# Minibinder variants against an ABC transporter ATP-binding protein

The target is an ABC transporter ATP-binding protein from Bacillota.

Target sequence: MNILTIKDLSVKHRDSTILDQVNLTVQEGEWLALVGESGSGKSVMASAIGGLLPPELMVLSGRIFLDDQEITRFSDKEFQKIRGKEIAYIFQDYQGAFTPFMTIGKQFDEMLKTHTGMSKNERKQCSLLSLQKVRLSEERVYKSYPFQLSGGQLQRAAIAMATILKPKLLIADEPTTALDSLTAAKVLELIADLTKQTKSAVLFITHDLRHVRKYASNLAIILRGEIVEFGDKKTIIKEPQHLYTKQLFSAVPALRETPARLLPNNVKQEATY

Starting binder, a helical minibinder of 72 residues: FKGLKDPKERKKLEERFKETFRAIRKYKKEPTEENRKEALRLLEEYEKRFGKYLPKEYRKALREAKKLLESQ

This is the structural model for those sequences.
Amino acid sequence: MNILTIKDLSVKHRDSTILDQVNLTVQEGEWLALVGESGSGKSVMASAIGGLLPPELMVLSGRIFLDDQEITRFSDKEFQKIRGKEIAYIFQDYQGAFTPFMTIGKQFDEMLKTHTGMSKNERKQCSLLSLQKVRLSEERVYKSYPFQLSGGQLQRAAIAMATILKPKLLIADEPTTALDSLTAAKVLELIADLTKQTKSAVLFITHDLRHVRKYASNLAIILRGEIVEFGDKKTIIKEPQHLYTKQLFSAVPALRETPARLLPNNVKQEATY
Amino acid sequence: FKGLKDPKERKKLEERFKETFRAIRKYKKEPTEENRKEALRLLEEYEKRFGKYLPKEYRKALREAKKLLESQ
């Protein structure tokens, strides 16, 4: 079942096209890795889906569906109803997930009050359970301000908030780029465990191919605003078709072969990218 | 924010708030005496200039942040 469907999406900045006729789908319980270089349009796509494009960017054409519902032209108020509930984000900057003048518990309470009909006690219990699931000392963290928590505690609290309402779609935008490899592995394992329980569709934006190999089921390769390869991760890694995709994965296969080299002479696409 | 109706001053209040807590985060990441003093200076300036406009909840958060910075 497709949770996210993007059909021929184009986004522009003034006279420049940033995304050009992008197509992709993410199914329930699926991790789709979106892989590309900085500036390829990965974050612009993430922002377009949830109505978070900055004012200088605009959707030129195309359609975005959440489940069976087209959300392309939702107003700000319509997006406010689904952000946090149906679509949730985990950003690289987890510090920005919380306002410093409110305790963690107060921020969970306000989010649950906005999106649910729970009583005050039910909201507190739901929040404590969510914090417990991310292996925090839930009672103490609930009463803490963000600046009283370690970076790791704050990050886990941000993950708990993003997943507490069991969103249909979780967008994880470079969630571990700033972390050492051991910490990154623990964070991704936590996200995977939580999203497995909820069967959330995950759009996983990363440049770390080790994480792609471990967590993704499907892969989309984005180059200069275009999806140049899309499909089953194992198939794409084993038999990459696009020149850029071959270059991305050649470092790992090349450990068994001759050092990295240019693609065969008959590949003309190199000159146009 | 009570009694602060000038849009430019409200924007400045928000900008200075962000600046203050950015300095606190910098101190937490890199706990040098220089970073502590800068964060504390910004916090105290913010309290002095904007404190009367802040809700009690905001003022409580500032007191807790100040305790963090003063505990060295």

The site spans two stretches of the target, one carrying Q95, P100 and F101, the other Y145, F147 and L149. The binder faces them mainly with helices 1 and 3, and any residue numbered above 72 in this text belongs to the target. All structures and outcomes here are computed predictions, not measurements.

## Helices 1 and 3 at the aromatic surface

The first variant is F21D+A61Y. In the starting binder, F21 lies against target P100 and F147, and A61 against target F101 and Y145. As a result of the pair, predicted affinity holds. The binder adopts a different pose, with D21 hydrogen bonding to Q95 and Y61 resting on F147, so this says little about either substitution in the original pose. Only improvements are carried forward, and the start remains the parent sequence.

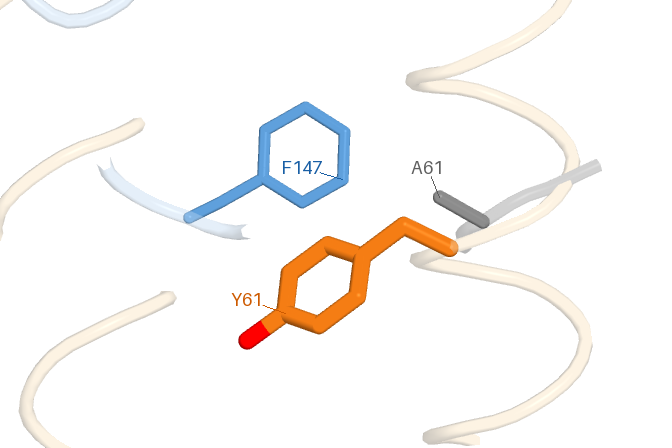
A61Y near target F147, with the old binder laid onto the new pose; the old side chain is gray, the new one orange and target residues blue. Only one of the repeated predictions is pictured each time, with dashes for its possible hydrogen bonds; the text counts only contacts that most of the models share.

K18M replaces a helix 1 lysine that has no lasting contact with the target. This substitution tends to leave predicted binding alone. The methionine also stays clear of the target, which probably explains the indifference.

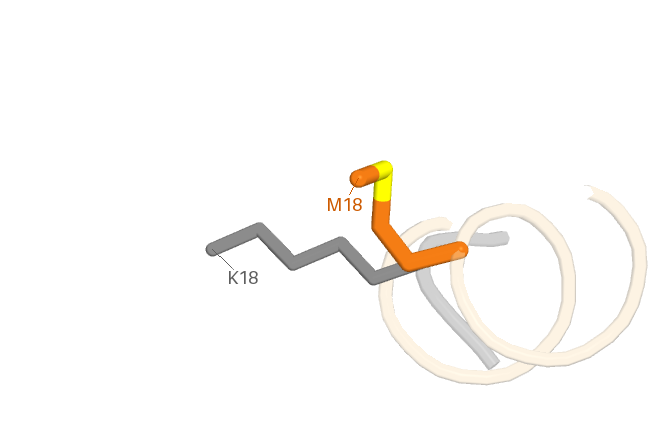
K18M, with no target residue near enough to be drawn.

K28Y replaces a helix 1 lysine that hydrogen bonds to the backbone of target F147 and L149. Introduced into this binder, it is a predicted setback for binding. No reliable pose emerges, so the tyrosine's contacts are unknown. A flexible lysine suits backbone carbonyls, and a bulky ring probably cannot reproduce those bonds.

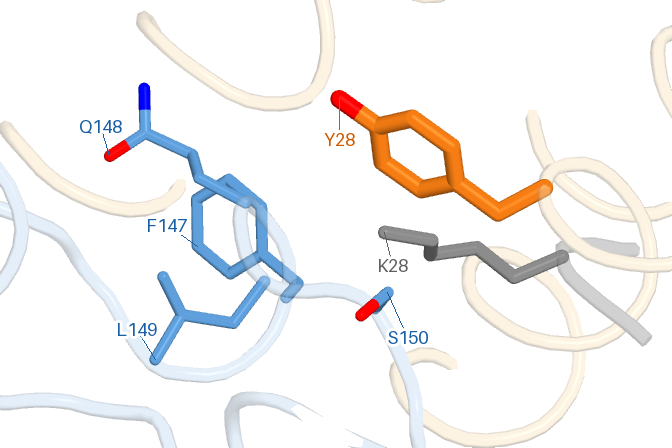
K28Y with target F147, Q148, L149 and S150.

## The middle of helix 1

F21W+I24M changes the ring lying on target P100 and F147, along with an isoleucine that only grazes F147. Modeling suggests that the binder retains its affinity. W21 keeps both partners and M24 settles against F147, but the added hydrophobic bulk seems to bring no net benefit.

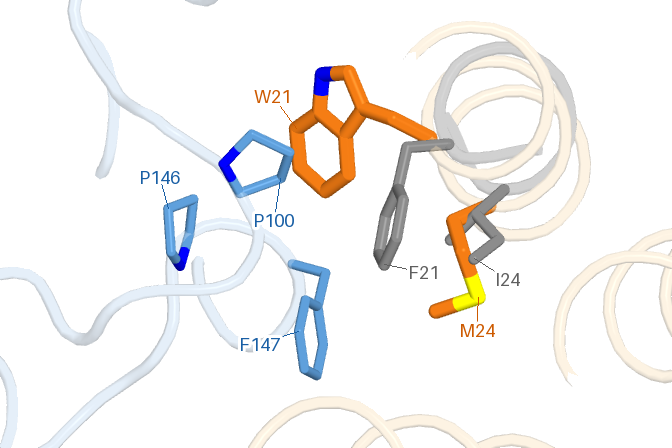
F21W+I24M with target P100, P146 and F147.

F21Q+R25P alters the same phenylalanine and an arginine that leans on target Q95. Predicted binding after these substitutions is about the same. Q21 keeps P100 but loses F147, P25 still meets Q95, and binder I24 now rests on F147. That contact may offset the lost ring, though the contacts do not explain why a proline is tolerated within a helix.

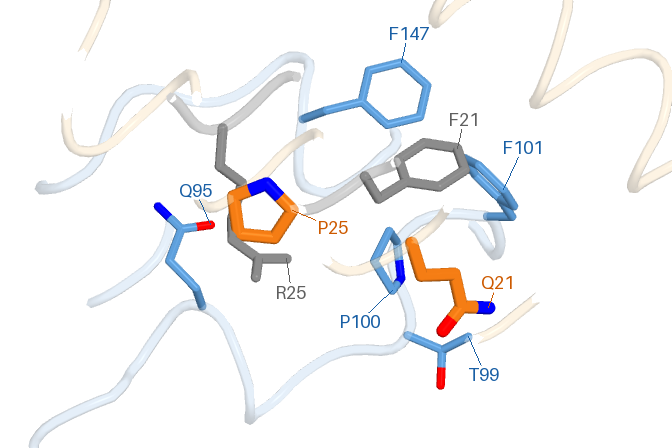
F21Q+R25P with target Q95, T99, P100, F101 and F147.

R25Y changes just the arginine beside target Q95. After this substitution, the binder is expected to hold the target more tightly than the parent sequence does. Y25 keeps Q95 and also reaches F147, and an uncharged side chain with a broad packing surface plausibly suits this spot better than arginine. The R25Y variant becomes the parent sequence.

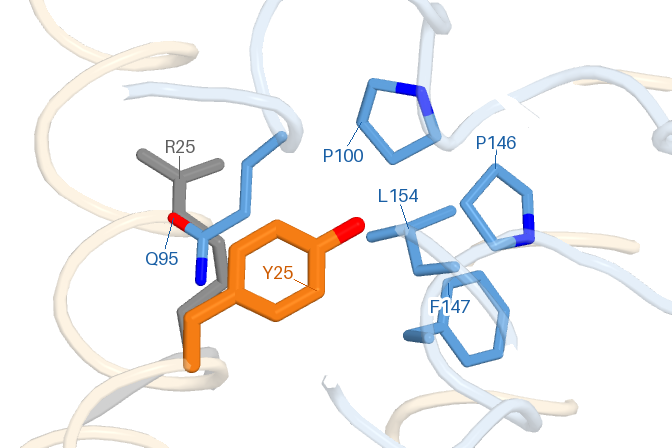
R25Y with target Q95, P100, P146, F147 and L154.

## The rim of the interface

In R22K+E64Q, the helix 1 arginine has no consistent target partner, while the helix 3 glutamate lies along target Y145 and F147. As a result of these substitutions, computed affinity is essentially unchanged. K22 finds no partner either, and Q64 touches both rings, suggesting that packing at position 64 does not need a charge.

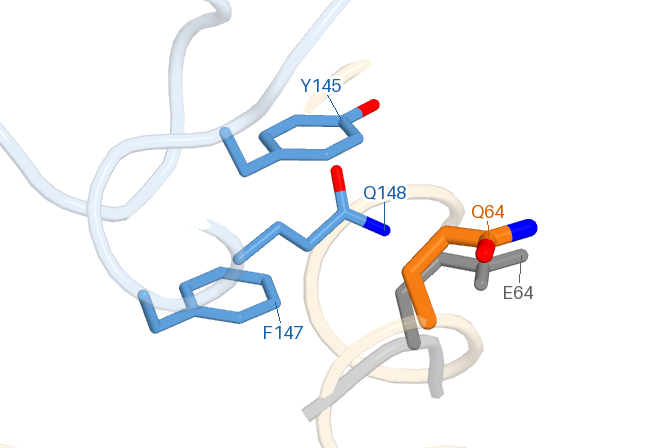
E64Q with target Y145, F147 and Q148.

Consider K18M again, now in the parent sequence carrying Y25, where the lysine still makes no stable target contact. It tends to leave modeled binding where it was. M18 just brushes target P100, apparently too lightly to matter.

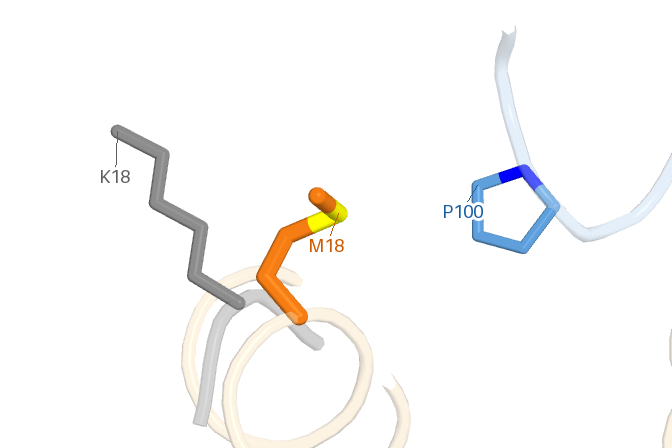
K18M with target P100.

## Helix 1 over target P100 and F101

F21H replaces a ring that, in this parent sequence, touches target P100, F101 and F147. Introduced on its own, it is a setback for predicted binding. H21 retains only P100, although binder Y58 gains target M102. The smaller, more polar ring probably covers this hydrophobic patch less well. The earlier polar replacements were tolerated, but each came with a second substitution and either a new pose or a new contact.

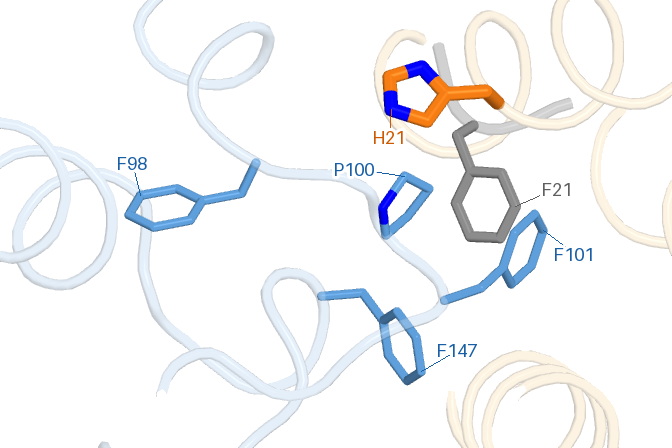
F21H with target F98, P100, F101 and F147.

F17A+Y25M removes two rings from helix 1: F17 sits on target P100 and F101, and Y25 on target Q95 and F147. Modeling suggests that the binder gains a great deal of affinity. A17 touches only F101 and M25 only Q95, but binder F21 now also reaches Q95, P146 and L154. Trimming its neighbors may let F21 seat more deeply, although neither substitution can be credited alone. This variant becomes the parent sequence.

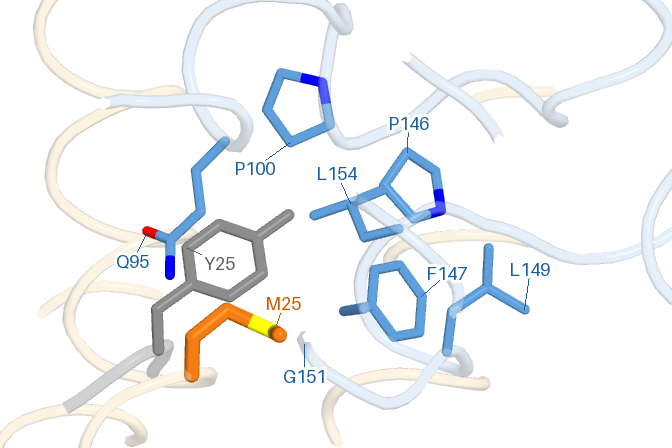
Y25M with target Q95, P100, P146, F147, L149, G151 and L154.

## Around the rings of target F101 and F147

L43Y changes a helix 2 leucine that contacts target F101. Binding after L43Y is predicted to be weaker. The tyrosine makes no steady contact with the target, while binder K18 picks up P100. The larger side chain probably cannot fit where leucine helped enclose F101.

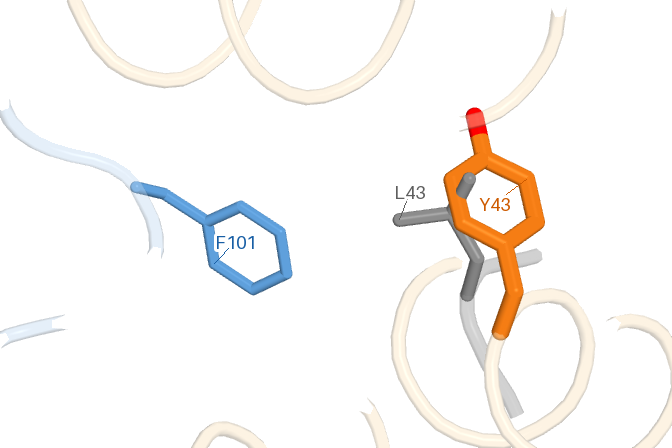
L43Y with target F101.

Y58H+L62A alters helix 3, where Y58 meets target F101 and M102 and L62 meets F101. With both substitutions, the modeled binder holds on more loosely than the parent sequence does. H58 keeps both partners, but A62 hardly reaches F101. A thinner hydrophobic lining around that ring is the likely cause, and either substitution could contribute.

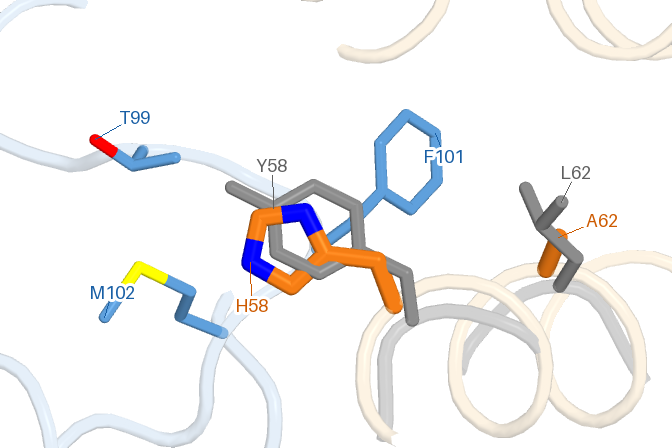
Y58H+L62A with target T99, F101 and M102.

A17L+I24H changes the alanine against target F101 and the isoleucine that skims target F147. As a result, predicted affinity falls sharply. The binder has no dependable pose, so there are no contacts to explain the loss. Renewed bulk at position 17 or a polar ring at position 24 might disturb the seating of helix 1.

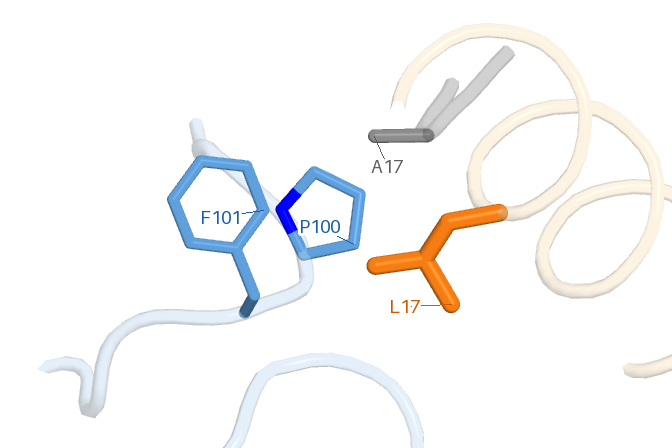
A17L with target P100 and F101.

Consider A65W, which enlarges a helix 3 alanine lying against target F147. It worsens predicted binding greatly. W65 still touches F147, but contacts shift elsewhere: binder L43 and Y46 lose F101 and Y58 loses M102, while binder F1 and E14 gain F101 and A17 gains P100. The tryptophan likely acts as a wedge, displacing the binder's pocket from F101.

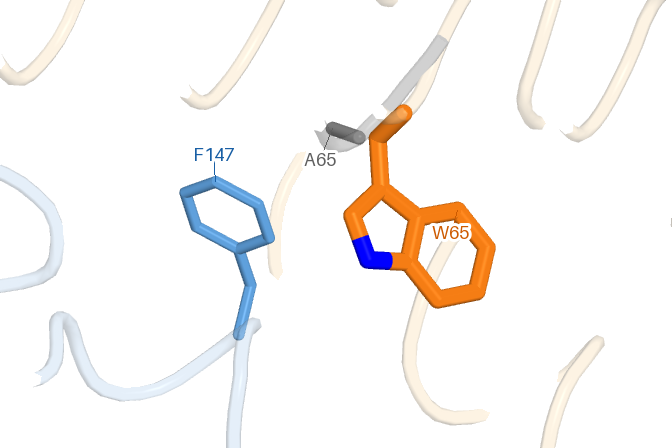
A65W near target F147, with the old binder laid onto the new pose.

## The interface as a whole

The best design carries F17A+R25M relative to the start. It is predicted to bind far better than the start, and its interface is modeled with confidence.

Final sequence: FKGLKDPKERKKLEERAKETFRAIMKYKKEPTEENRKEALRLLEEYEKRFGKYLPKEYRKALREAKKLLESQ

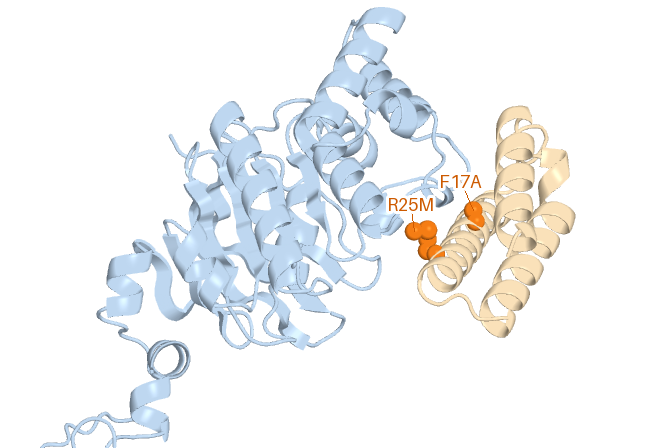
The final complex, with the target pale blue, the binder pale orange and the side chains that differ from the start, A17 and M25, as orange spheres.

The predictions favor a binder that surrounds target F101 with a largely hydrophobic pocket, built here from A17, T20, L43, Y46, Y58, A61 and L62. Beside it, they favor a hydrophobic aromatic ring at position 21, spanning target Q95, P100, P146, F147 and L154. That ring makes its widest contacts with a small alanine at 17 paired with an uncharged, flexible methionine at 25.

Near target F147, the predictions favor a small residue at 65 and a lysine at 28 to bond with the backbone. Binder R22 and E57 form modeled salt bridges with target D93 and K106, though no variant isolates their value. Positions 18 and 64 tolerate the substitutions tried.

The changes to avoid are tyrosine at 28 or 43, histidine at 21, and the pair Y58H+L62A. The largest predicted losses come from tryptophan at 65 and from A17L+I24H, both of which put bulk where an alanine sits close against a target ring.